Researcher: Which surface does this nanobody cover on its target, a CAP domain-containing protein from Chitinophagaceae?

Modeller: A patch of loops, helices and strands, mixing greasy and polar side chains. Every structure and outcome here is computed, and none rests on a binding measurement.

Researcher: The target sequence is: MNQHRTGMGLAPLQWDKTIYTEAVEHSNDMAKHRVVFGHDGFDNRFNAIKSKLGYLRGGAENVALGHLDAQAVVNGWLHSPGHKKNIEGSYNLTAIGIAQSNDGNLYFTQIFIYKPN

The starting nanobody, our first template, is: QVKLQESGGGLVQPGGSLRLSCASSVPLSSEWYLGWYRQAPGKQRELVAGIARYGVTNYADSVKGRFTISRDDAKNTVFLQMNSLTTEDTAVYYCNANDPNIIFGSNYWGQGTQVTVSS

Structure prediction before any mutation:
């Protein structure tokens, strides 16, 4: 992902543990069918991140489901206009959470955050 | 505005089969997660089956091996084939579509179709 951004002249995204915790939790919730696949509850995830990191000016989220490795997921997102827009967005922090369901499907959540200096 | 309309519900005997259809008023994107959920009286709505990008499917344990979800993008339709029905499958079945490109307002629901399994 950061190779794509630096190839476009964008600053690389920094990994963040607080974002990772929320991304993994959502992937687990989807994999356990506690929530539908998608973005339901993103407000709560954003607010949870904000409560620990302080002021945040923006956020976005990408999700994926399948029997894919991380590179395949990122490539799929880059061929999806809405997901690509998030990858190319004005963010500085990110993390990807991955969970596996009992049937072997993998659920991916990537959250993007802009935390001003 | 996306409208989803379910059809194919009804009364069926135990051991019987039904095929539910969900027609979309707009083209189904290959990126959308499409699902069937059900709600029995006094119970919470639960996942029955879903189909995601790349044709990846998932099923509730209670229906695995008996139900099959499929999609026909040329017809803008999602199907649920239900075999070996039992009285425990009696519920209102709802079609759901989720556009993962949209963070807010990304879920679309049908009005539901009643399936009743009774001898």
């Amino acid at each position: 992902m950061n190779q794509h951004r630096t190839g476009m002249g964008l600053a690389p995204l920094q990994w963040d543990k607080t974002i990772y915790t929320e991304a993994v939790e959502h992937s687990n919730d989807m994999a356990k069918h506690r929530v539908v696949f998608g973005h339901d509850g993103f407000d709560n995830r954003f607010n949870a991140i904000k409560s620990k990191l302080g002021y945040l000016r923006g956020g976005a989220e990408n999700v994926a489901l399948g029997h894919l490795d991380a590179q395949a997921v990122v490539n799929g997102w880059l061929h999806s206009p809405g997901h690509k827009k998030n990858i190319e967005g004005s963010y500085n922090l990110t993390a990807i959470g991955i969970a596996q369901s009992n049937d072997g499907n993998l659920y991916f959540t990537q959250i993007f955050i802009y935390k001003p200096n | 505005q996306v409208k989803l309309q379910e059809s194919g519900g009804g009364l069926v005997q135990p051991g019987g089969s039904l095929r539910l259809s969900c027609a979309s008023s707009v083209p189904l994107s290959s990126e959308w997660y499409l699902g069937w959920y059900r709600q029995a009286p006094g119970k919470q709505r639960e996942l029955v089956a879903g189909i995601a990008r790349y044709g990846v499917t998932n099923y509730a344990d209670s229906v695995k091996g008996r139900f099959t979800i499929s999609r026909d993008d040329a017809k803008n339709t999602v199907f649920l084939q239900m075999n070996s029905l039992t009285t425990e499958d009696t519920a209102v079945y709802y079609c759901n579509a989720n556009d993962p490109n949209i963070i807010f307002g990304s879920n679309y629901w049908g009005q539901g179709t009643q399936v009743t399994v009774s001898s």

Numbering is sequential along each chain, with no antibody scheme, and swaps are always in the binder. What about R to P at position 53, V to T at 56 and Y to F at 59, all in CDR2?

Modeller: That candidate is predicted to bind worse. Binder R53 hydrogen-bonds to the backbone of target G76, which proline cannot do, and binder V56 rests on target G66. The new pose is uncertain, so the cause is too.

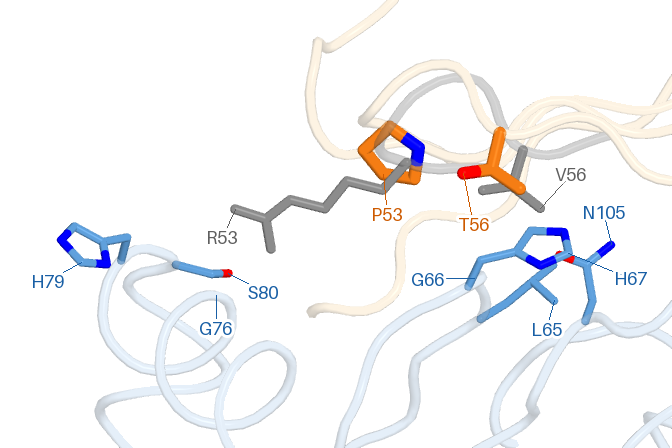
V56T and R53P near target G66 and G76, with old side chains gray, new ones orange and target residues blue. The close-ups each come from a single predicted structure, whose polar contacts are dashed; the text goes by what most predictions agree on, which may be fewer bonds.

Researcher: E to L at position 31 in CDR1, with A to R at 52 and Y to L at 59 in CDR2?

Modeller: It comes out far behind in the prediction, with no reliable pose. Leucine cannot keep binder E31's hydrogen bond to target S80, and arginine brings charge where binder A52 meets greasy target L65. Either could matter.

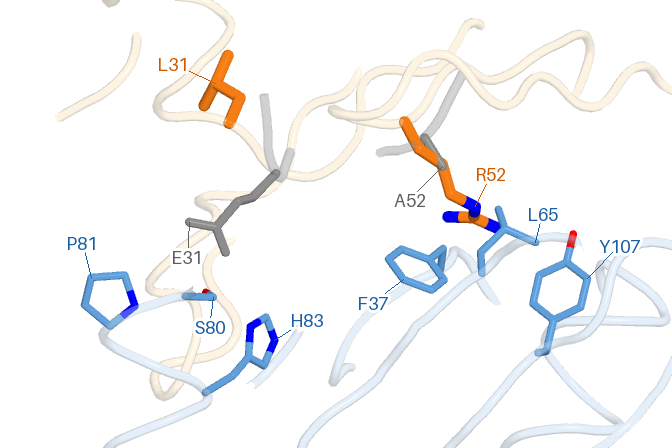
A52R and E31L, overlaid on the template's pose, near target L65 and S80.

Researcher: E to H at position 31, with I to M at 103 in CDR3?

Modeller: Much less likely to bind, by the model. Binder I103 nestles against target H39, F42 and A60, where a longer, unbranched methionine may fit poorly. But E31 changes too, and the placement is doubtful.

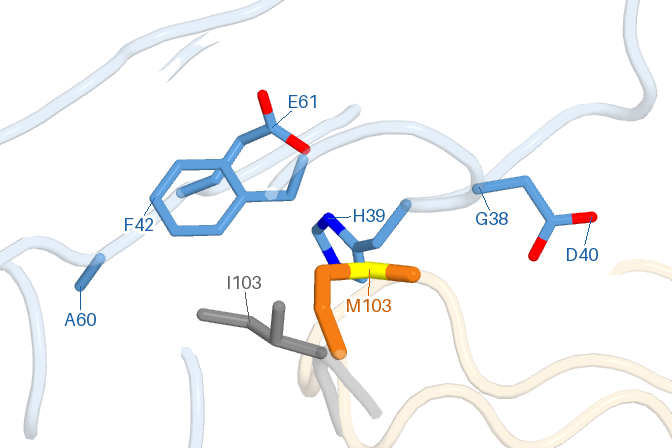
I103M, overlaid on the template's pose, near target H39, F42 and A60.

Researcher: Y to L at position 59, with I to M at 103?

Modeller: Predicted binding is weaker, again without a trustworthy pose. Binder Y59 has no consistent target contact, so suspicion falls on the methionine, though nothing isolates it.

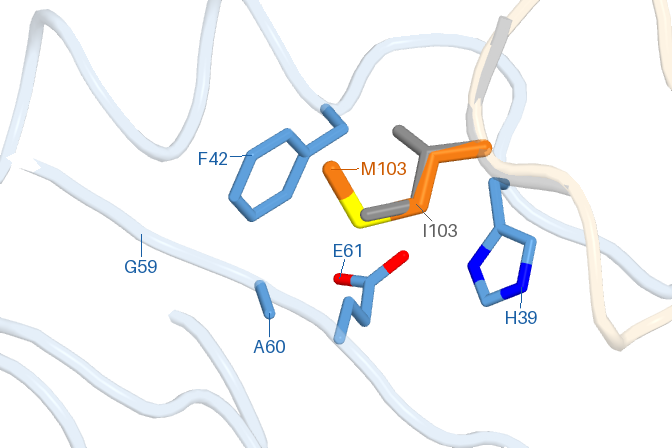
I103M beside target H39, F42 and A60.

Researcher: T to I at position 57 in CDR2, and N to Y at 101 in CDR3?

Modeller: This one is predicted to bind worse. Binder T57 bonds to target N105 through its backbone, while N101 hydrogen-bonds to target S80, G82 and H83. Tyrosine may be too bulky there, though the pose is unresolved.

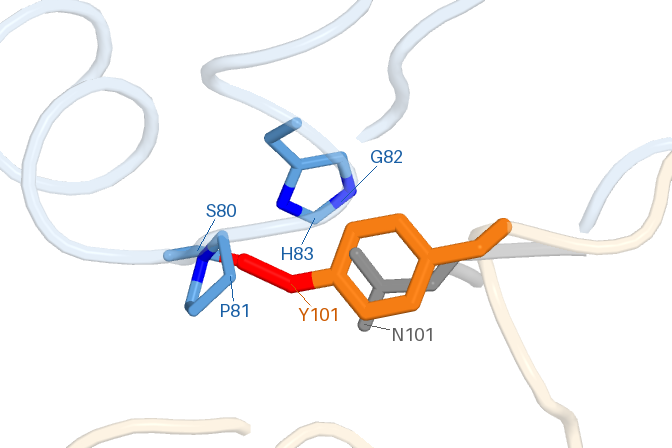
N101Y beside target S80, G82 and H83.

Researcher: A to M at position 52, with R to Y at 53?

Modeller: The pair comes out behind in the prediction. It alters the residues touching target L65 and G76. Losing arginine's hydrogen bond could be responsible, but the model cannot place this candidate with confidence.

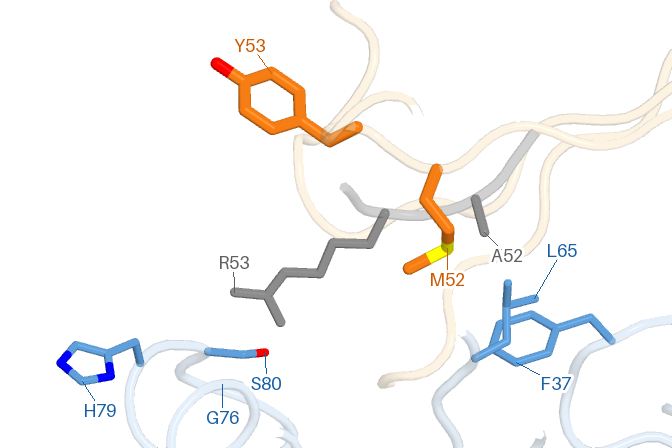
R53Y and A52M near target G76 and L65.

Researcher: E to F at position 31, with N to T at 101?

Modeller: Less likely to bind, by the model. Both original side chains hydrogen-bond to target S80, so that anchor may be gone. No dependable pose shows whether it is.

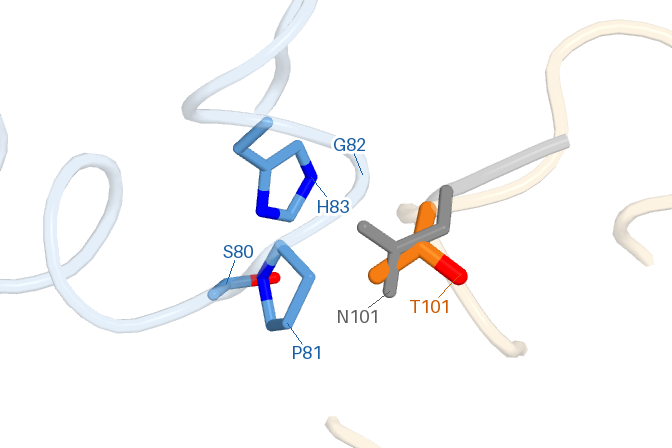
N101T beside target S80, G82 and H83.

Researcher: N to T at position 101, with F to H at 104, both in CDR3?

Modeller: This candidate is predicted to bind better and becomes the template. Binder T101 gives up asparagine's hydrogen bonds but lies against target G82 and H83. Binder H104 keeps phenylalanine's contact with target D43 and adds a hydrogen bond. A polar ring plausibly suits that acid, though the swaps share the credit.

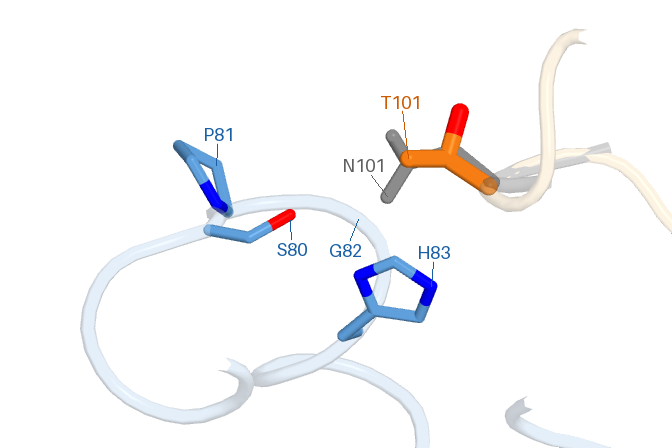
N101T near target G82 and H83.

Researcher: Y to Q at position 59, plus P to I at 100 and I to T at 103 in CDR3?

Modeller: It comes out ahead in the prediction, and all three carry forward. Binder Q59 gains a backbone hydrogen bond to target H33. Binder I100 keeps proline's backbone bonds to target H39 and H83 and its contact with F37, while trading packing on H83 for G38 and V63. Binder T103 stays against target F42 and bonds to the backbone of E61, which isoleucine's side chain cannot do.

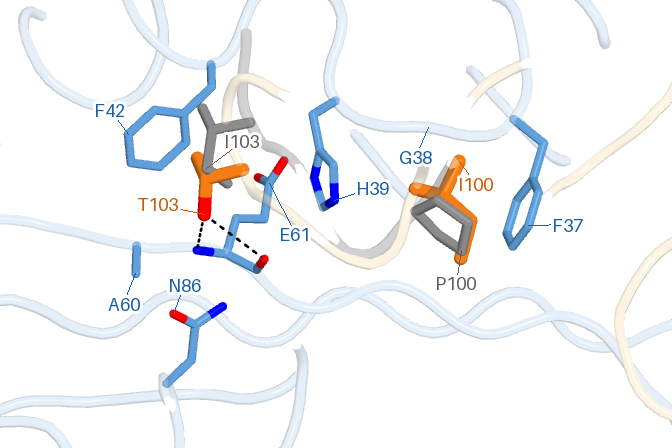
P100I and I103T among target F37, G38, F42 and E61.

Researcher: N to T at position 58 in CDR2, and T back to N at 101?

Modeller: Predicted binding is far weaker. Binder T58 still touches target L65 but loses the hydrogen bond to target Y107, perhaps for lack of reach. Binder N101 regains bonds to target S80 and G82 but no longer rests on H83. Extra hydrogen bonds do not guarantee a gain.

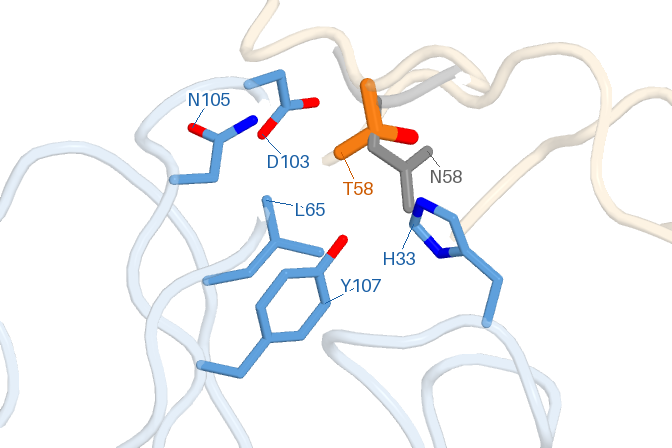
N58T near target L65 and Y107.

Researcher: E to D at position 31, T to N at 101 and H to A at 104?

Modeller: Together they come out far behind in the prediction. The shorter binder D31 only grazes target S80, and A104 loses histidine's hold on target F42 and D43. Binder N101 bonds to target S80, apparently without compensating.

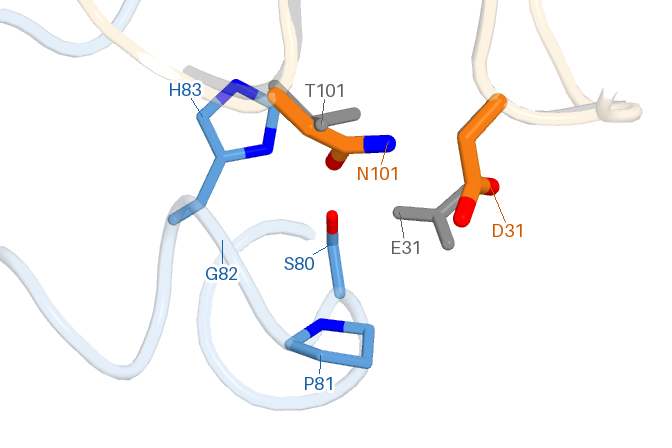
T101N and E31D near target S80 and H83.

Researcher: R to T at position 53, Y to F at 54 and T to S at 103?

Modeller: That set is predicted to bind worse. Binder S103 preserves threonine's contacts, and Y54 in CDR2 has little contact to lose. The likeliest cost is at binder 53, where threonine drops arginine's bonds to the backbone of target G76 and H79.

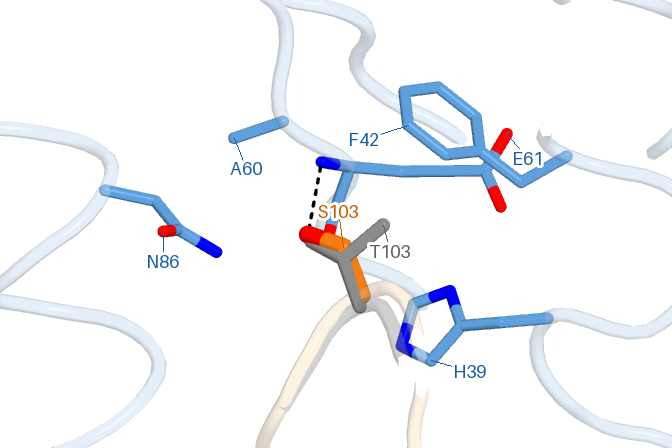
T103S beside target F42, A60 and E61.

Researcher: V to S at position 56, with I to G at 102 in CDR3?

Modeller: By the model, binding is much less likely. Binder V56 sits against target L65 in this template, and the small, polar serine merely brushes it. Binder G102 gains a backbone bond to target H39, which isoleucine hardly reaches, but glycine may loosen the loop.

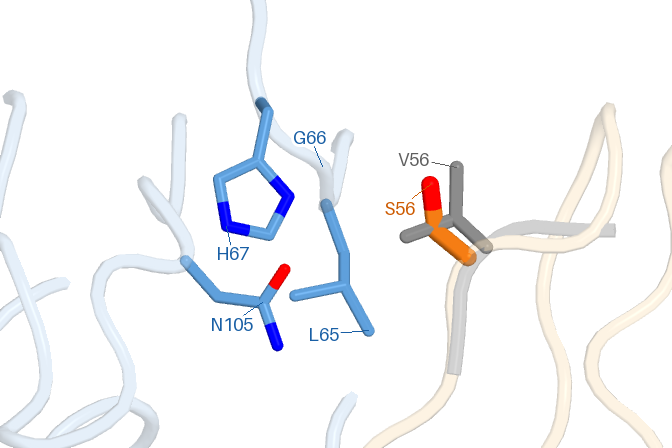
V56S near target L65, G66 and H67.

Researcher: I back to P at position 100, with T to A at 101?

Modeller: It comes out behind in the prediction. Binder P100 loses contact with target G38, yet adds a backbone bond to V63, and binder A101 adds backbone bonds to target H83 and N86. The contacts do not explain this result well.

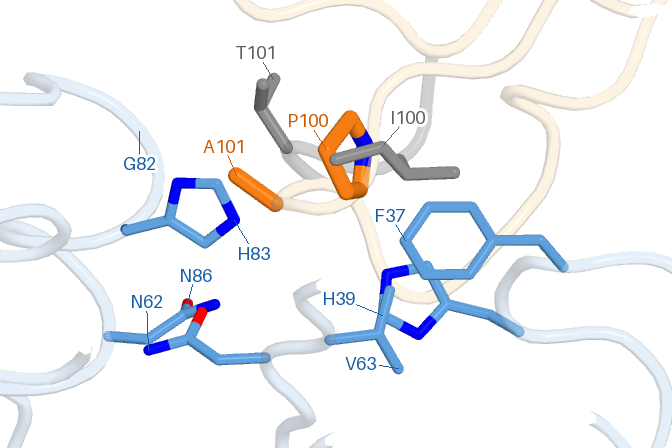
I100P and T101A near target F37, V63, H83 and N86.

Researcher: Q to Y at position 59, I to P at 102 and T to L at 103?

Modeller: This candidate is predicted to bind far more weakly, and its pose is unsettled. Leucine cannot make binder T103's bond to target E61, proline may distort CDR3, and binder 59's bond to target H33 is in doubt.

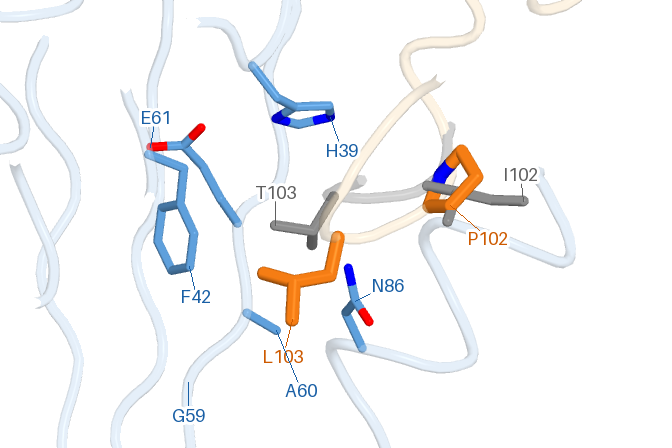
T103L and I102P near target H39, F42 and E61.

Researcher: A to W at position 52, with N to I at 96 in CDR3?

Modeller: It is predicted to bind more tightly, and both swaps stay. Binder A52 scarcely reaches target L65 in this template, whereas tryptophan spreads over target F37, A64 and L65. Binder I96 settles against target V36, which asparagine only skims. Both probably help by covering greasy surface.

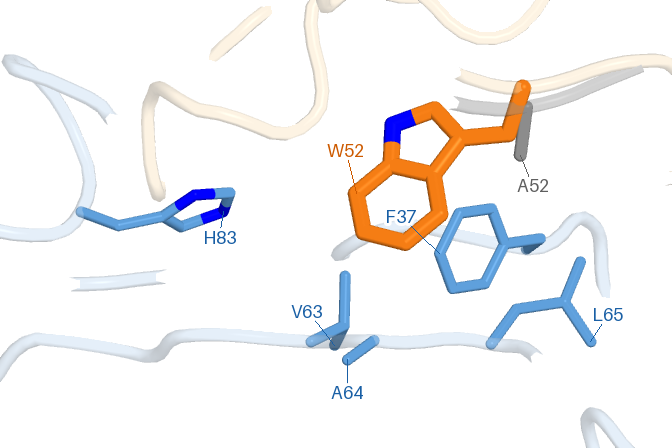
A52W against target F37, A64 and L65.

Researcher: Which design is best overall?

Modeller: That last candidate, which comes out far ahead of the start in the prediction, with a confidently modelled interface. It carries W52, Q59, I96, I100, T101, T103 and H104.

Its sequence is: QVKLQESGGGLVQPGGSLRLSCASSVPLSSEWYLGWYRQAPGKQRELVAGIWRYGVTNQADSVKGRFTISRDDAKNTVFLQMNSLTTEDTAVYYCIANDITITHGSNYWGQGTQVTVSS

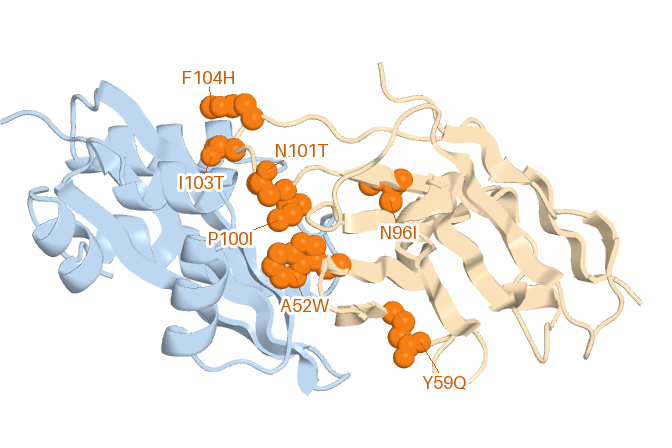
The final complex, target pale blue and binder pale orange, with side chains that differ from the start as orange spheres.

Researcher: What does this target want from a binder?

Modeller: The predictions favor hydrophobic cover for target V36, F37, V63 and L65, supplied by binder W52, V56, I96 and I100, helped by Y33, Y37 and W109. They favor compact threonines at binder 101 and 103, against target H83 and F42. Polar anchors complete the interface: binder E31 to target S80, R53 to G76, N58 to Y107 and H104 to D43.

Candidates that replace those anchors, put serine at binder 56, or place methionine or leucine at binder 103 all fall behind in the prediction. Since every swap comes with others, these are patterns to avoid rather than proven single effects.